# Side-chain edits in a minibinder against a DUF6911 family protein

The target, a DUF6911 family protein from Oxalobacteraceae: MRENSIVSWTVSSQSASVKGGSLVNPSWREVEEKLLLSLKDAGTVTLDIEDQNGHPRSLQVRAEGGMFVITLGVEAKNDWVVRTYQNPIAKSENILILGDVWNARIVCDDKALVVAAFDEFYNTGDVSEKYLPY

The starting binder, 89 residues long: MKEYYLNLDSEDIIGKGTFKDFDEVEEFLLEVFDGDEEKVDKIMDKIERGWKRRAPAKTAQVKIPDYHIFFLKRDGKIKVYVYKEREVQ

Backbone model:
């Protein structure tokens, strides 16, 4: 179980109906459940944690149609810095995900990778380069 | 062809600050975007829809063409970071 953490989620499936919520101090099973729910069709999941000094770290995924944008934000010397999934061999083109335009080179189509990144982040507070390269 | 990156560093920040409420955030964004009310209204609308859905979430982000804006709730205040995306083609 991860203390001082919050998982937040939205589901944007069917008919523009948007549902969402949050859970304080979730178990991994609860986080995984929200991932499976929100990534099925369209939605978002955000996992906010604090390091030992109370500094925020946040892993987020935006999902629509089997396409995912994954971002890791961390506080570094009063600035917020972001790493994301990258697929440099993809064609550089615009992809619409949840009403926003994203370059295909930062779009992931591997749901298992998304779950693995959240699992690592839940347990360690970080995500390795093999999921989110520098 | 330019390459698109979402990796956003301190050098990509074009504005940042810590504010007591969303009225101050809106004023700040108007300053950052040189009075562009339409752009700022779009940002504020996205925050209201997204973040309200996920209370008590500590973070939120907004993407608009060419910019990313990140929001963090901390110590009863709102920290805001505005990034200009690097041009990639």
């Amino acid at each position: 179980m991860r203390e001082n953490s919050i998982v937040s989620w939205t589901v944007s499936s069917q008919s523009a109906s948007v549902k969402g919520g949050s859970l304080v101090n979730p178990s991994w099973r609860e986080v995984e459940e929200k991932l499976l729910l929100s990534l099925k069709d369209a939605g978002t999941v955000t996992l906010d944690i604090e390091d030992q000094n109370g500094h925020p770290r946040s892993l987020q995924v935006r999902a629509e149609g089997g396409m995912f944008v994954i971002t890791l934000g961390v506080e570094a010397k009063n600035d917020w810095v972001v790493r994301t999934y990258q697929n440099p061999i993809a064609k550089s083109e615009n992809i619409l995900i949840l009403g926003d335009v994203w370059n295909a080179r930062i779009v992931c189509d591997d749901k298992a990778l998304v779950v693995a990144a959240f699992d690592e982040f839940y347990n360690t507070g970080d995500v390795s380069e093999k999921y989110l390269p520098y | 062809m330019k390459e698109y990156y979402l990796n956003l560093d301190s050098e990509d920040i074009i504005g940042k600050g810590t504010f007591k409420d969303f009225d101050e955030v809106e004023e700040f964004l108007l300053e950052v975007f040189d009075g562009d009310e339409e752009k700022v209204d779009k940002i504020m609308d996205k925050i209201e829809r997204g973040w309200k859905r996920r209370a008590p979430a500590k973070t939120a982000q907004v993407k608009i063409p060419d910019y990313h804006i990140f929001f963090l709730k901390r110590d009863g205040k709102i920290k805001v970071y505005v990034y200009k995306e690097r041009e990639v083609q």

The site is mostly β-strand. It includes the target's S8 to S22 region, a polar patch around D48 and S58, an exposed stretch from D79 to T84, and W102. All structures and binding effects here are computed, not measured, and may be mistaken. Each mutant is compared with the working design, the best so far, and edits always refer to binder residues.

## The binder's termini

Q89N shortens the C-terminal residue, which has no steady hold on the target. The mutant is predicted to perform on par with the working design. Asparagine only grazes target S92, so this end probably contributes little.

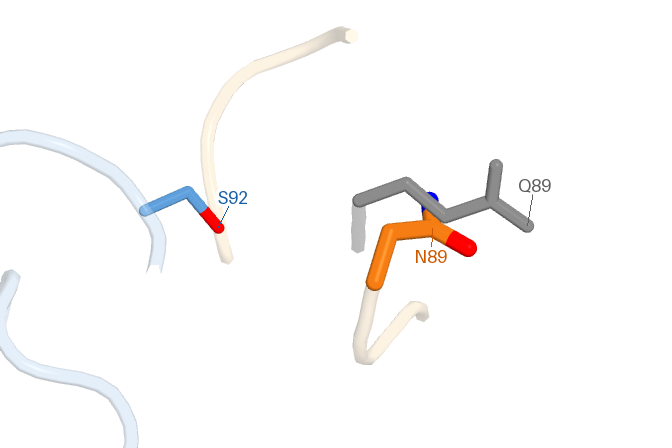
Q89N near target S92, with the old side chain in gray, the new one in orange and target residues in blue. Dashes in these pictures mark polar contacts in a single prediction; the text goes by what most predictions agree on, which may be fewer bonds.

N7D replaces a loop asparagine that hydrogen-bonds to the backbone of target T84. Its computed binding is inferior. Aspartate just brushes target Q86, and binder L8 loses its backbone pairing with target V82. A negative charge here may unsettle the neighbouring loop.

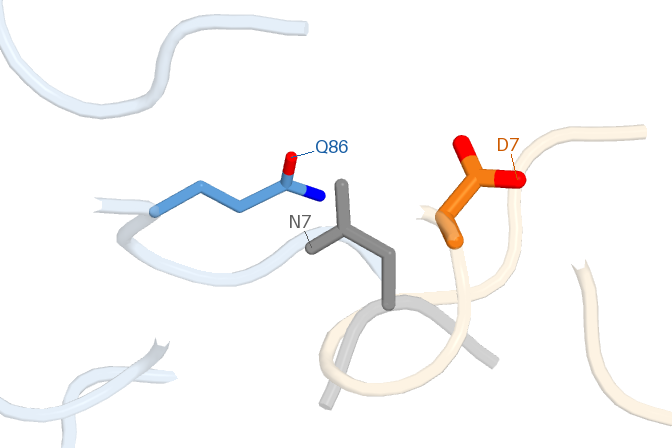
N7D and target Q86, with the old binder laid onto the new pose.

L6F enlarges a leucine resting against target T84 and I106. The mutant is expected to engage the target about as strongly as the working design. The ring reaches target Q86, R105 and I106, apparently trading one set of contacts for another. The starting sequence remains the working design.

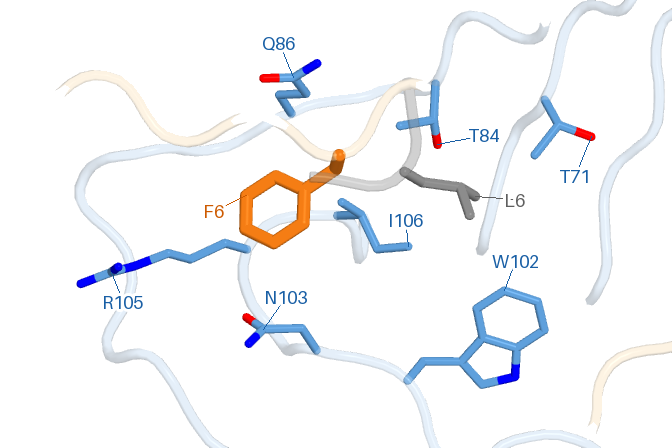
L6F among target T84, Q86, R105 and I106.

## The central loop and adjoining strands

P56D removes a loop proline that sits against target I6. The modelled interface is far more stable, and the edit is kept. Aspartate lies against target S22 and V24, hydrogen-bonding to S22 through both side chain and backbone. Binder R53 also gains backbone pairing with target G21, and binder R54 a hydrogen bond to target S8. Proline has no backbone NH and restricts the chain, so replacing it probably lets the whole loop settle.

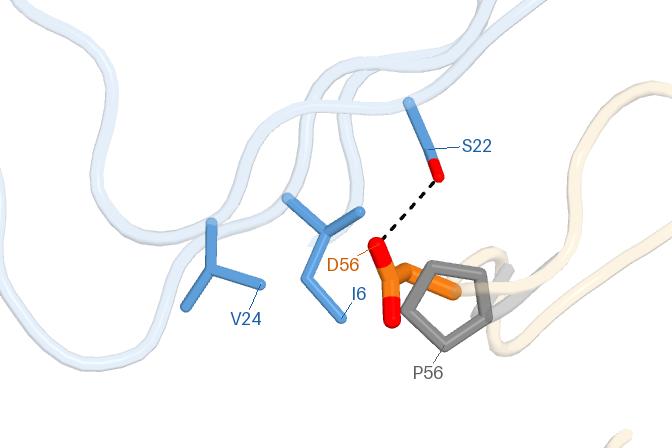
P56D with target I6, S22 and V24.

L72I changes a strand leucine touching target P56 and W80. This mutant is predicted to perform better, and the working design now carries P56D+L72I. Isoleucine has the same partners, so the contacts don't explain the gain. Its β-branched shape may simply suit a strand.

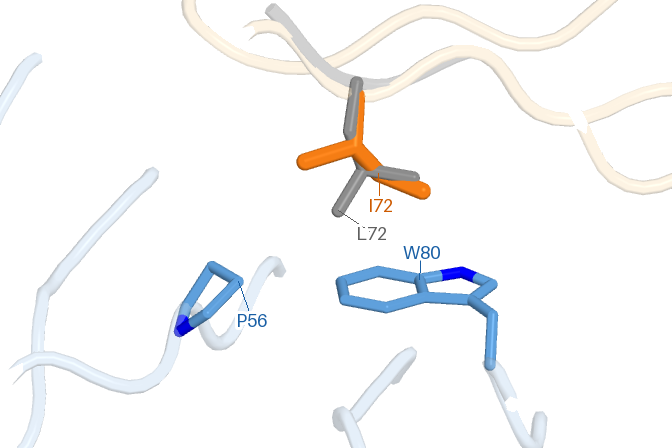
L72I against target P56 and W80.

T59D alters a strand threonine that hydrogen-bonds to target D48 and S58 and touches W80. Computed binding is far inferior. The mutant has no reliable placement on the target, so its contacts are unknown, but repulsion from target D48 is a reasonable suspect.

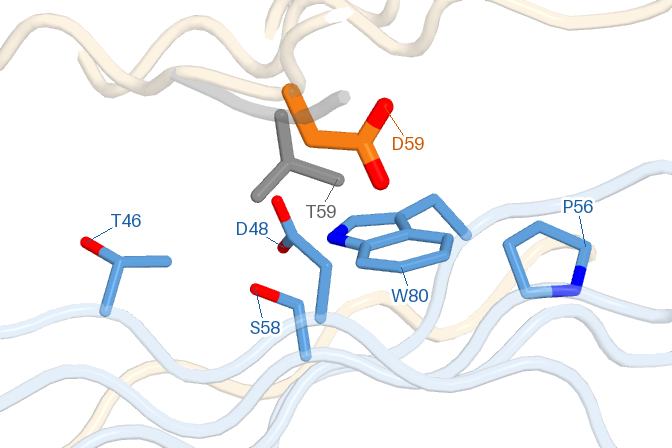
T59D near target D48, S58 and W80, with the mutant laid onto the earlier design's pose.

T59K puts a positive charge in place of that same threonine. It is predicted to engage the target much less strongly. Lysine still touches target D48, S58 and W80, but the hydrogen bonds are gone. With both charges faring badly, the position seems to need threonine's compact shape and hydroxyl.

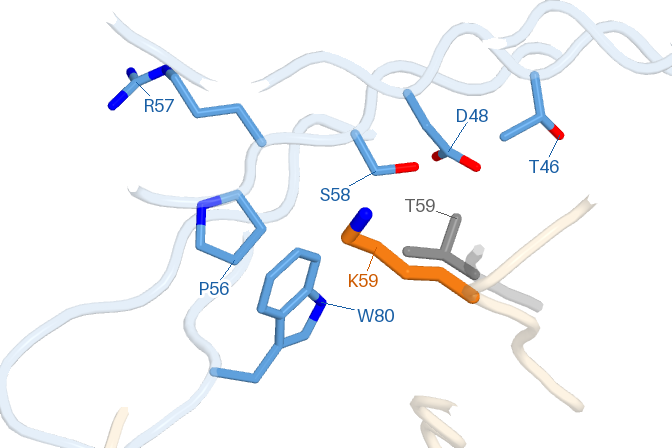
T59K beside target D48, S58 and W80.

## Along the target's exposed strands

N7I replaces the asparagine, which in the working design touches target V82 and R83 and hydrogen-bonds to the backbones of T84, P133 and Y134. The modelled interface is about as stable as before. Isoleucine makes no lasting contact, so those bonds seem to be worth less than they look.

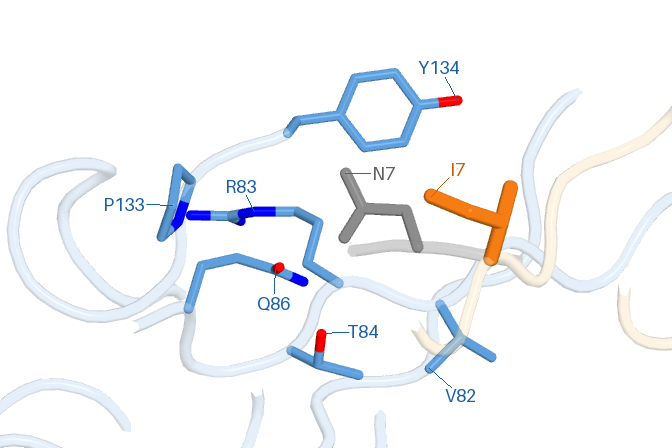
N7I near target V82, R83, T84, P133 and Y134.

Y81D removes a tyrosine that lies against target D79 and W80 and hydrogen-bonds to the backbone of N78. The mutant is predicted to perform far worse. Aspartate finds the backbone of target W80, but sits close to the like charge of D79. Repulsion and the missing ring probably both matter.

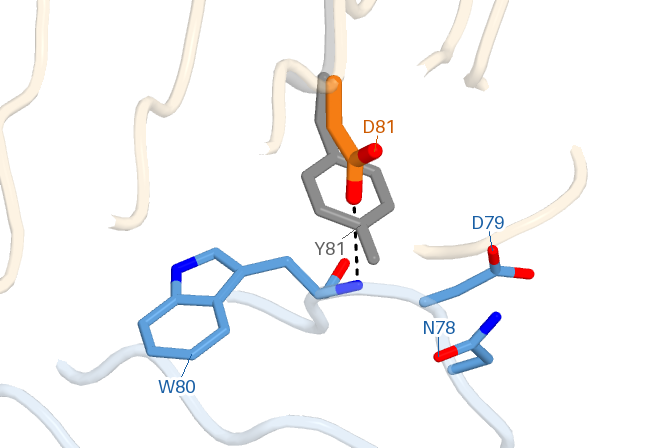
Y81D with target N78, D79 and W80.

R53K changes a helix arginine that touches target V18 and hydrogen-bonds to the backbones of V18 and G21. Its computed binding is essentially indistinguishable from the working design's. Lysine keeps all of these contacts, suggesting that either long, basic side chain will do.

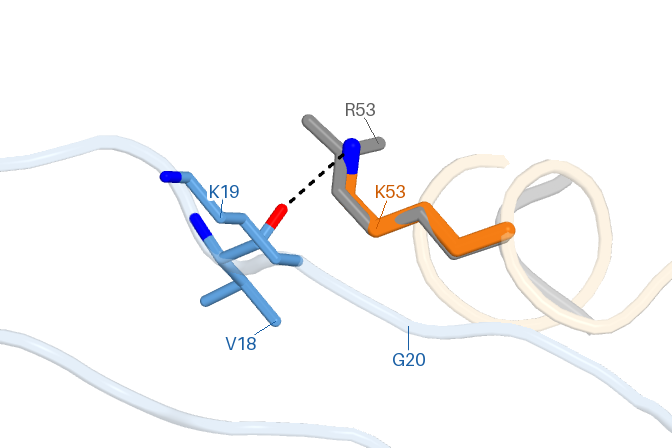
R53K beside target V18, K19 and G20.

Y83V shortens a tyrosine that hydrogen-bonds to the backbone of target W80. The mutant is expected to engage the target much less strongly. Valine has no steady partner, and binder N7 and Q61 lose hydrogen bonds too. Tyrosine's reach and hydroxyl may help position the binder's sheet.

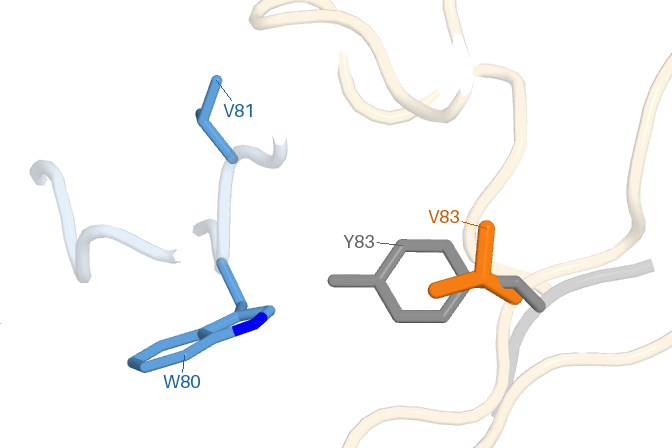
Y83V near target W80 and V81.

## The rim around target W102 and E75

K63F replaces a lysine that runs along target D100 and W102 and hydrogen-bonds to the backbone of V101. The modelled interface is far less stable. Phenylalanine touches target R62 and W102, but the V101 bond is lost and binder H68 leaves W102. Lysine's greasy stem and charged tip seem to fit this mixed surface better than a ring.

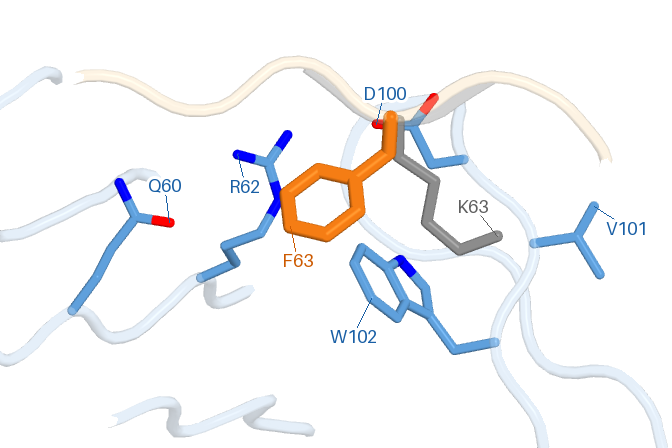
K63F among target R62, D100, V101 and W102.

R74S trims an arginine that forms a salt bridge with target E75, touches P56 and hydrogen-bonds to the backbone of G54. The mutant is predicted to perform worse. Serine keeps none of these, presumably because it is short and uncharged.

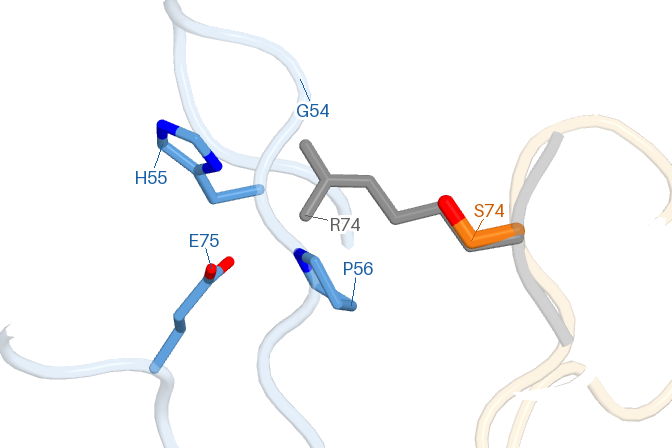
R74S near target G54, P56 and E75.

H68N swaps out a histidine resting on target W102. Computed binding is inferior. Asparagine makes no persistent contact, which suggests that the ring is useful against the tryptophan.

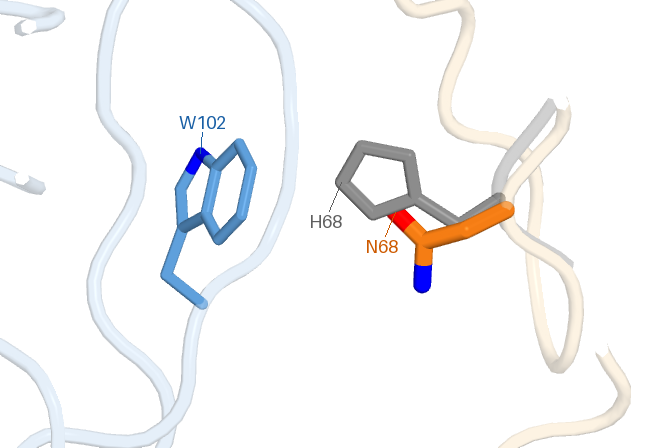
H68N beside target W102.

## The binder's loops

N7R revisits the asparagine bonded to the backbones of target T84, P133 and Y134. The mutant is expected to bind about as strongly as the working design. Arginine, like isoleucine, finds no stable partner. The earlier loss with aspartate may therefore reflect its negative charge, though that was tested on the starting sequence.

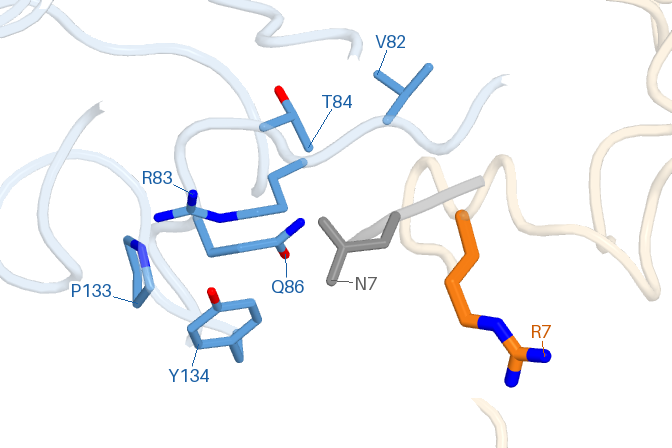
N7R near target V82, R83, T84, P133 and Y134.

A57Y enlarges an alanine in only slight contact with target I6, S8 and D48. The modelled interface is far less stable. Tyrosine presses against target S8, while binder R54 loses its hydrogen bond to S8 and binder D56 its backbone bond to target S22. The ring probably crowds the loop out of position.

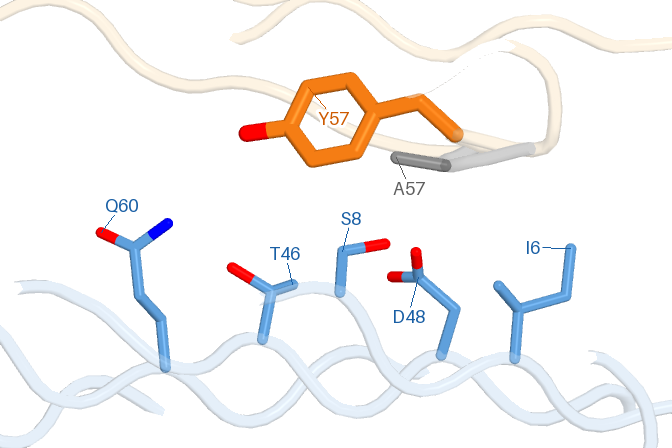
A57Y among target I6, S8 and D48.

S10K replaces a serine that touches and hydrogen-bonds to target D79. The mutant is predicted to perform worse. Despite its opposite charge, lysine only skims D79, and binder I13 loses contact with it as well. A short hydrogen-bond donor seems the better fit.

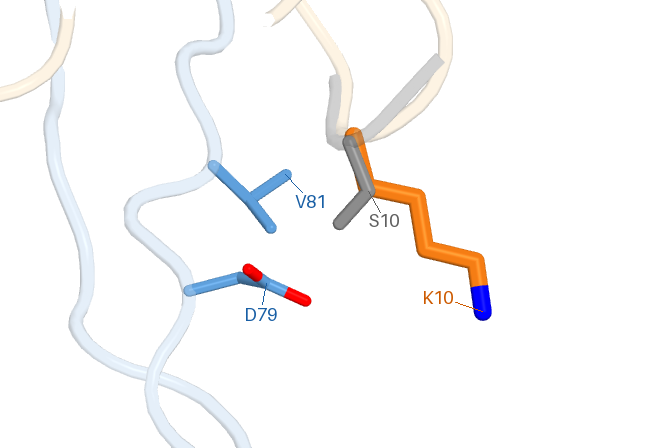
S10K near target D79 and V81.

R54H changes an arginine that lies across target S8, W9 and T10 and hydrogen-bonds to S8. Its computed binding is far inferior. Histidine actually touches more of the target, adding G20 and G21 and bonding to the backbones of W9 and G21. However, binder R53 and D56 lose their backbone bonds to target G21 and S22, so the new contacts may come at the cost of the loop's alignment.

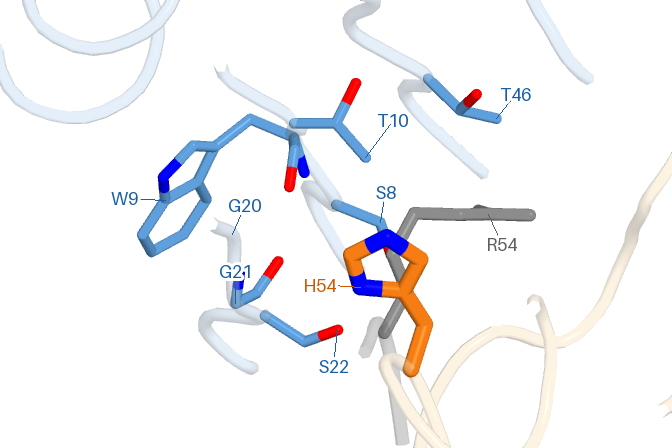
R54H with target S8, W9, T10, G20, G21 and S22.

## The patch at target P56 and W80

I72F puts a ring in place of the isoleucine touching target P56 and W80. The mutant is expected to engage the target much less strongly. Phenylalanine keeps W80 but loses P56, and binder R74 loses its bond to the backbone of target G54. The spot appears to take leucine or, better, isoleucine, with little room for more bulk.

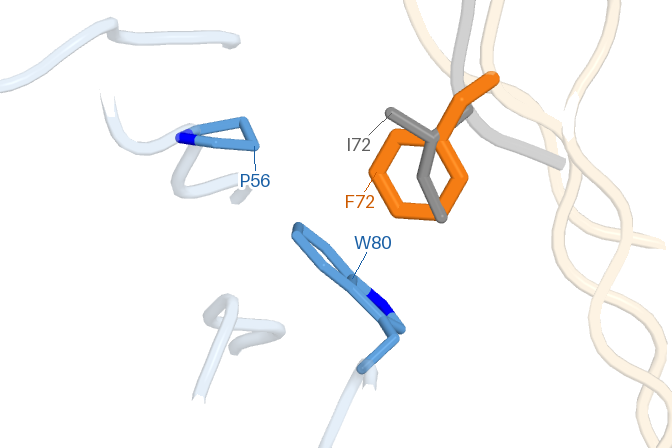
I72F against target P56 and W80.

## What this target wants

The best design overall is P56D+L72I. It is predicted to bind far better than the start, with a confidently modelled interface.

Its sequence: MKEYYLNLDSEDIIGKGTFKDFDEVEEFLLEVFDGDEEKVDKIMDKIERGWKRRADAKTAQVKIPDYHIFFIKRDGKIKVYVYKEREVQ

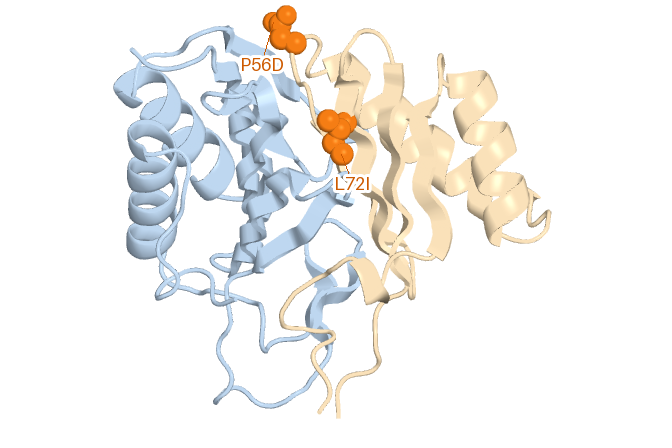
The final complex, with the target in pale blue, the binder in pale orange and the side chains that differ from the start as orange spheres.

The predictions favor a binder loop that lies closely along target S8, G21 and S22, with arginine at 54, aspartate rather than proline at 56, and a small residue at 57. On the binder's sheet, they favor threonine at 59 for target D48 and S58, isoleucine at 72 for target P56 and W80, and tyrosines at 81 and 83 to reach the target backbone at N78 and W80. Around the rim, they prefer binder K63 and H68 against target W102, R74 for target E75, and S10 for target D79.

Binder positions 6, 53 and 89 tolerate the similar residues tried, and 7 accepts isoleucine or arginine. The predictions argue against aspartate at 7 or 81, either charge at 59, rings at 57, 63 or 72, and any edit that adds local contacts while breaking the loop's backbone hydrogen bonds.